# Editing a nanobody against a Eubacterium Hpt domain

A phenylalanine sits in a loop beside the helices of the *Eubacterium* Hpt domain, offering an aromatic surface to the starting nanobody's CDR3. Nearby, the nanobody's framework and CDR2 meet charged side chains. Binding has not been measured, and every structure and effect described here is a computed prediction.

Target sequence: MDSRYGMLKDVGIDIIELTDNMGFDDKMIEYVFKAFLKDENFEKLCKSIECKDYETAFFAAHTLKGVLSNLAIKNLQLICSDIVEKLRHKDYDNIDCEFKEFCNMYNEIRDTIMEVYDE

Starting nanobody: QVQLQESGGGLVQAGGSLRLSCAASGSTSGIRFAGWYRQAPGKEREFVAGIYRDRPTDYADSVKGRFTISRDNAKNTVYLQMNSLKPEDTAVYYCAVLVIPYDEEYNLILGVSAYWGQGTQVTVSS

A model of the two together, with the target as the first chain:
Amino acid sequence: MDSRYGMLKDVGIDIIELTDNMGFDDKMIEYVFKAFLKDENFEKLCKSIECKDYETAFFAAHTLKGVLSNLAIKNLQLICSDIVEKLRHKDYDNIDCEFKEFCNMYNEIRDTIMEVYDE
Amino acid sequence: QVQLQESGGGLVQAGGSLRLSCAASGSTSGIRFAGWYRQAPGKEREFVAGIYRDRPTDYADSVKGRFTISRDNAKNTVYLQMNSLKPEDTAVYYCAVLVIPYDEEYNLILGVSAYWGQGTQVTVSS
């Protein structure tokens, strides 16, 4: 197993899910994570929460949950799913602390992916 | 949702040429990356060549200058032109694709999936 996969595993990416269940090889994994670095749903979510545009926030969070699931980023997906449910039920007063945690984990995962694949 | 069928393998003498084809059927409009891979007996599967949309992206060092990957979108087919073949090129060759069903203005990777063909045997005799 590639040493780069050790770094990805450490931030909560399920490499075995990607390779054994989803059929991705090393080149495909590289492509999809480089594409993830260009995904705009995190920025949309942050901006919409800041502006209290919770309808846009729900759409961005729901889409991002699917993206995280497709890339087996399981720890971040769990937090994202909880944020989606709070937005779905209009529980807006209870989002800020969890959203801060989500942002911290997202940035750590993004920075790790950049270190592994972006030169 | 996508089925891949490789063809064009066979027995060829060293120095010869073969052209492999990978015909895709099903929901083919979302195919973004396509690649050729090979597995020799007792060895791990290895990457050979890749193409993203219409642009070749990479070749294994062992095949650079001898192999060319290309794609015909009208036929939904990916090709591997193999020239100057060596006995070391003997392997089962597999086609694989990465499909993104939503690739509009958002560069979204939602629904990304991988599909693999069943393989075609290439045997290079000395």

Numbering is sequential along each chain. Every edit is made to the nanobody, in the best design so far, called the current lead.

## L98Y

In CDR3, L98 rests against target F24, M28 and V32. As a result of L98Y, much predicted affinity is lost. The mutant cannot be placed reliably on the target, perhaps because this nonpolar patch does not accommodate a larger ring with a hydroxyl.

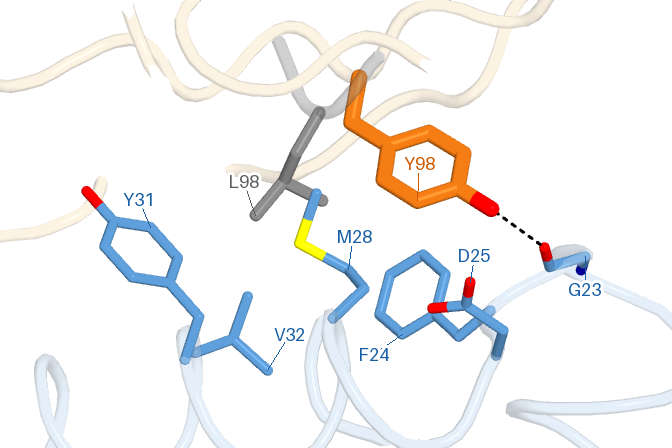
L98Y beside target G23, F24, D25, M28, Y31 and V32, with the old side chain gray, the new one orange and target residues blue. In every panel, a dashed line is a polar contact in that particular model; only those that persist from model to model count as bonds in the text.

## A96L

A96, at the base of CDR3, only grazes target M28. It seems that A96L, placed in the current lead, is very unfavorable to predicted binding. No dependable pose emerges, and there may be too little room for leucine.

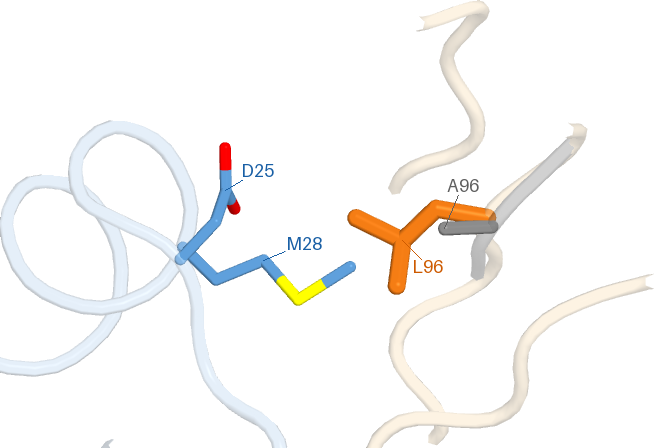
A96L, overlaid on the earlier pose, near target D25 and M28.

## F33V/L110F

F33 in CDR1 contacts target M28, while L110 in CDR3 lies against target G66 and V67. The computed verdict on F33V/L110F is a large loss. The pose becomes uncertain; either lost aromatic packing at 33 or added bulk at 110 could be responsible.

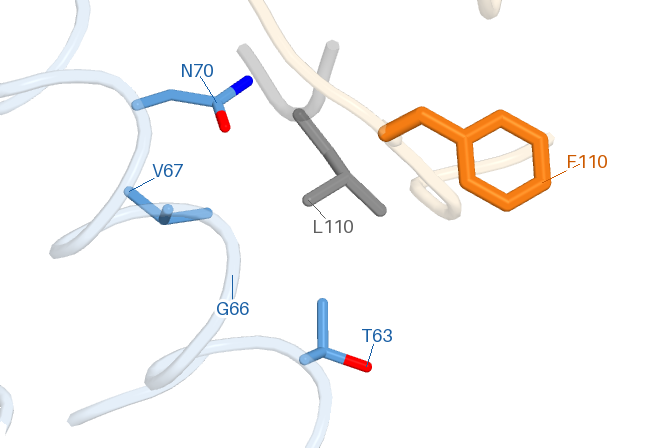
L110F, overlaid on the earlier pose, near target T63, G66, V67 and N70.

## I100P

I100 in CDR3 has no consistent contact with the target. I100P is a large loss for predicted binding. The mutant has no reliable pose, so contacts offer no explanation, although proline's constrained backbone may distort the loop.

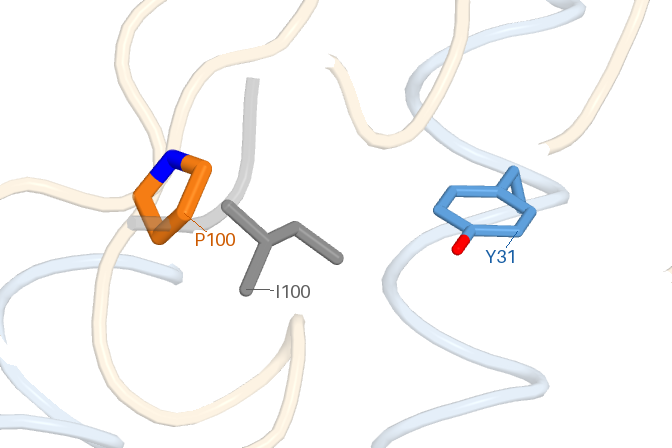
I100P near target Y31.

## D58T/L108M

D58 in CDR2 forms a salt bridge with target K27, and L108 in CDR3 touches target T63. As a result of D58T/L108M, predicted affinity is gained, and this mutant becomes the current lead.

T58 has no stable partner, while M108 meets target A35. Binder R32 and D54 now engage target Y31, D54 with a hydrogen bond, while binder I109 and L110 release target L71 and G66, respectively. Flexible methionine may let the loops resettle, but this mutant alone cannot separate the edits.

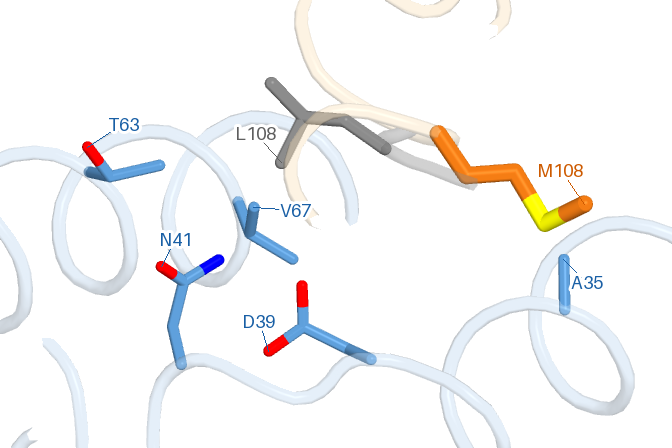
L108M among target A35, D39, N41, T63 and V67.

## Y106L/G111M

In the current lead's CDR3, Y106 leans on target F59 and G111 brushes target N70. Y106L/G111M appears strongly unfavorable to modelled binding. L106 only skims target N41 and K44, and M111 still scarcely reaches N70, although the binder's L110 backbone gains a hydrogen bond to that residue. Losing either aromatic packing or glycine's flexibility could account for the result.

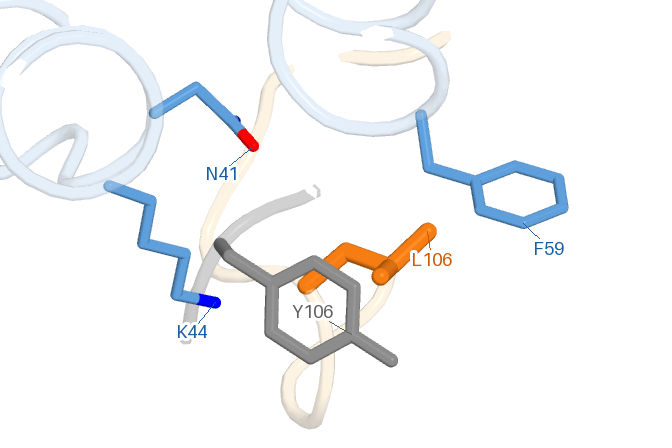
Y106L near target N41, K44 and F59.

## T58D

T58 makes no lasting target contact, and T58D restores the original aspartate. The predicted verdict is a gain, making this the current lead. The salt bridge to target K27 returns and probably explains the improvement. Only L108M now differs from the start, so the earlier gain can be assigned to methionine.

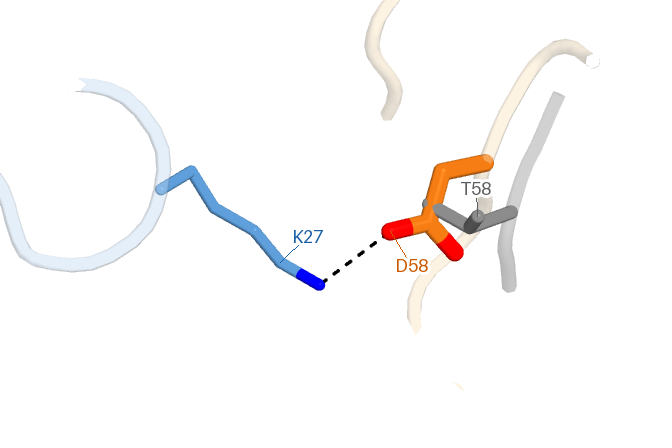
T58D beside target K27.

## M108D

M108 now lies against target N41, K44 and F59. M108D is a large loss for computed binding. Aspartate finds no steady partner, and binder N107 and I109 lose their backbone hydrogen bonds to target E40 and D39, despite added packing elsewhere on target K27 and V32. A short, charged side chain probably cannot anchor this stretch as methionine does.

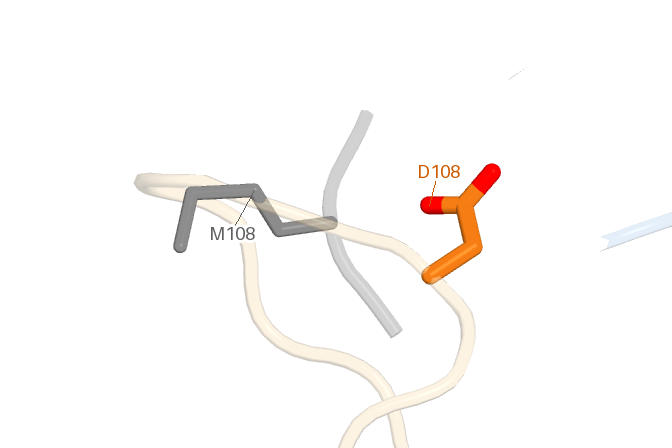
M108D, with the old binder overlaid on the new pose and no target residue close enough to draw.

## R55Y

R55 in CDR2 contacts target Y31 and sits near the like charge of target K34. With R55Y, predicted affinity is neither appreciably gained nor lost, and the current lead keeps arginine. Tyrosine preserves the packing and removes the charge, suggesting that the repulsion costs little.

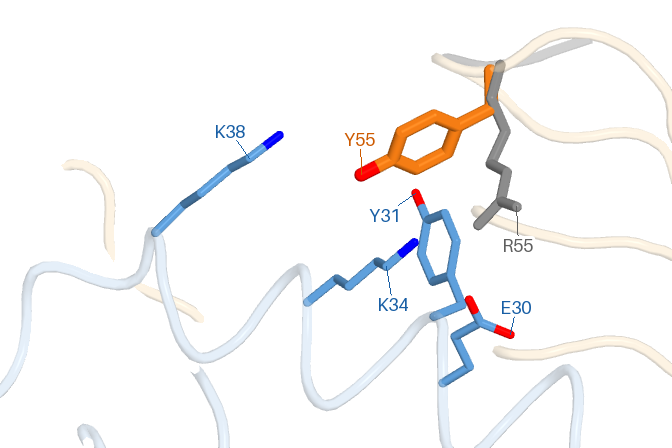
R55Y near target E30, Y31, K34 and K38.

## I100T/Y106L

At this stage I100 touches target Y31, and Y106 touches target K44. It seems that I100T/Y106L is highly unfavorable to predicted binding. No trustworthy pose remains, possibly because both replacements offer less packing surface. Y106L is common to both losing pairs that alter this tyrosine, but its own effect is not isolated.

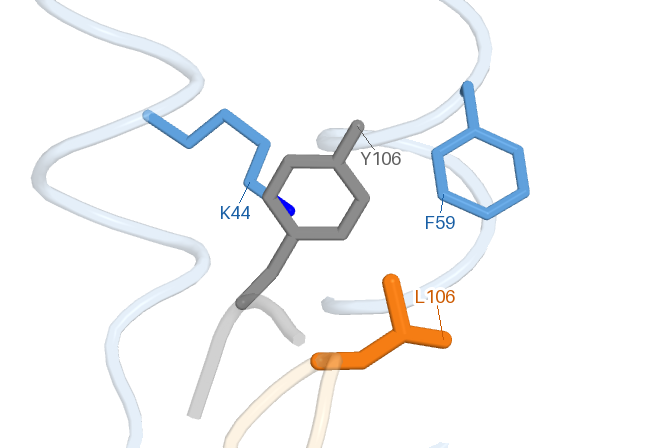
Y106L near target K44 and F59.

## D58N/I109P

D58 pairs with target K27. I109 in CDR3 contacts target A35, D39 and V67, and its backbone hydrogen-bonds to target D39 and N41. The modelled verdict on D58N/I109P is a large loss. The mutant's placement is uncertain. Asparagine cannot form the salt bridge and proline lacks a backbone NH, so either edit could contribute.

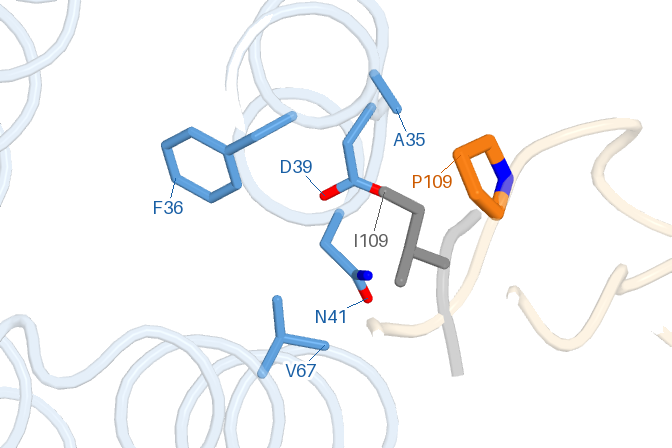
I109P, overlaid on the earlier pose, among target A35, F36, D39, N41 and V67.

## N107W

N107 in CDR3 lies against target E40, their backbones joined by a hydrogen bond. N107W is a large loss for predicted binding. Both interactions nevertheless persist, and binder T57 and L98 gain contact with target Y31 and V32, respectively. The contacts do not explain this loss.

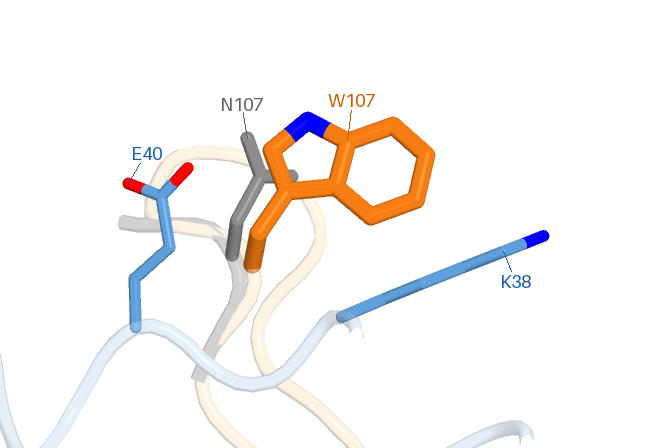
N107W beside target K38 and E40.

## I109M

The branched side chain of I109 sits among target A35, D39 and V67. As a result of I109M, predicted affinity is gained, and the mutant becomes the current lead.

M109 exchanges target A35 for F36, keeping its other packing and its backbone hydrogen bonds. Binder N107 adds a hydrogen bond to the target's K38 backbone, and binder V112 settles against target N70. The longer, unbranched chain probably reaches the aromatic ring without displacing the backbone.

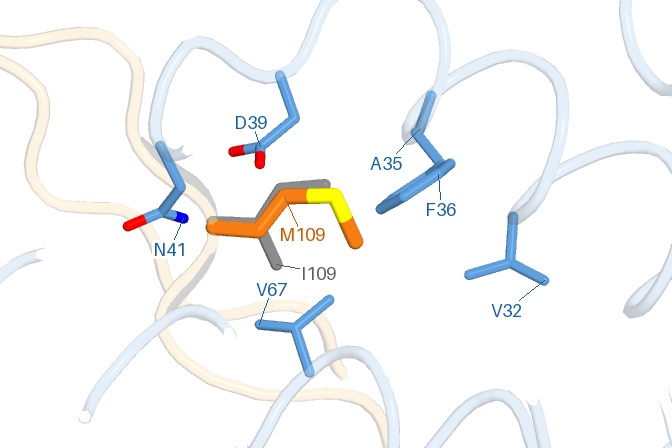
I109M among target V32, A35, F36, D39, N41 and V67.

## V112L

V112 in CDR3 nestles among target F24, V32, N70 and L71, with a backbone hydrogen bond to N70. V112L appears very unfavorable to computed binding. Leucine loses that bond and the V32 contact, and binder D54 releases target Y31, although binder L98 and A114 gain packing. Moving the branch point outward may shift how the nanobody sits.

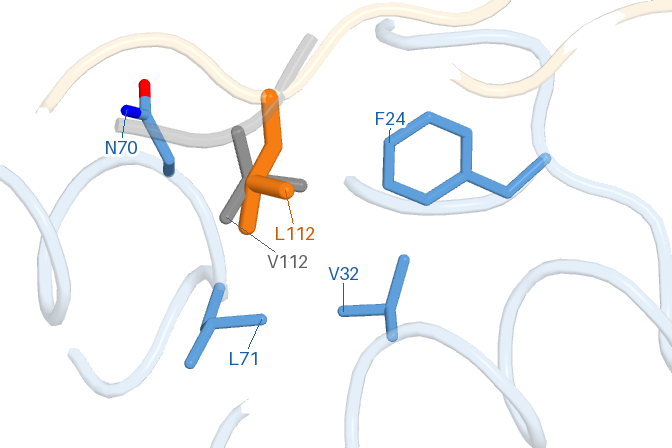
V112L among target F24, V32, N70 and L71.

## V112I

V112I also adds a carbon to the valine lying against target F24, V32, N70 and L71. The predicted verdict is roughly neutral, and valine stays. Isoleucine retains those contacts and the backbone bond, while contacts elsewhere are both gained and lost. Like valine and unlike leucine, it branches at the β-carbon, suggesting that shape matters more here than size.

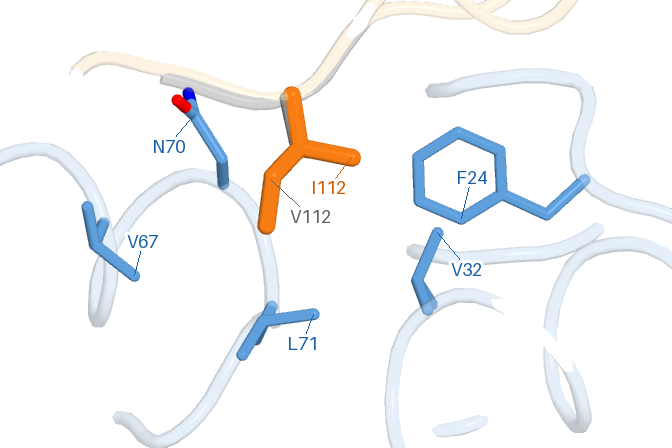
V112I among target F24, V32, V67, N70 and L71.

## L108M/I109M and the target's preferences

The best design overall carries L108M/I109M and is predicted to bind far better than the starting nanobody, with a confidently modelled interface.

Final sequence: QVQLQESGGGLVQAGGSLRLSCAASGSTSGIRFAGWYRQAPGKEREFVAGIYRDRPTDYADSVKGRFTISRDNAKNTVYLQMNSLKPEDTAVYYCAVLVIPYDEEYNMMLGVSAYWGQGTQVTVSS

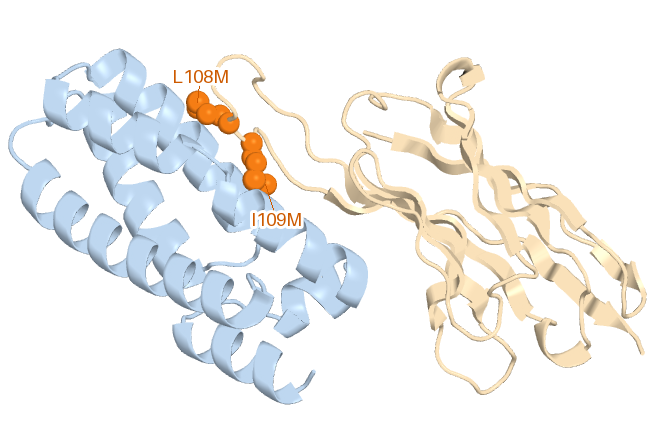
The final complex, with the target pale blue, the binder pale orange and the L108M/I109M side chains as orange spheres.

The predictions favor long, flexible, nonpolar side chains at binder positions 108 and 109: one methionine along target E40, N41 and K44, the other against target F36, D39 and V67. The binder backbone at 107 and 109 supplies hydrogen bonds to target residues 39 to 41. Around target F24, the preference is for leucine at binder position 98 and a β-branched aliphatic residue at 112.

Aspartate is favored at binder position 58, opposite target K27. Binder R32, Y52, D54 and I100 surround target Y31, while framework Y37 and W116 hydrogen-bond to target D25 and G23, although the individual value of these contacts is untested. Binder position 55 tolerates arginine or tyrosine.

The predictions argue against added bulk at binder positions 96, 98 and 107, proline at 100, aspartate at 108 and leucine at 112. Edits at 33, 106, 110 and 111, and proline at 109, lose only in pairs, so the case against each is less certain.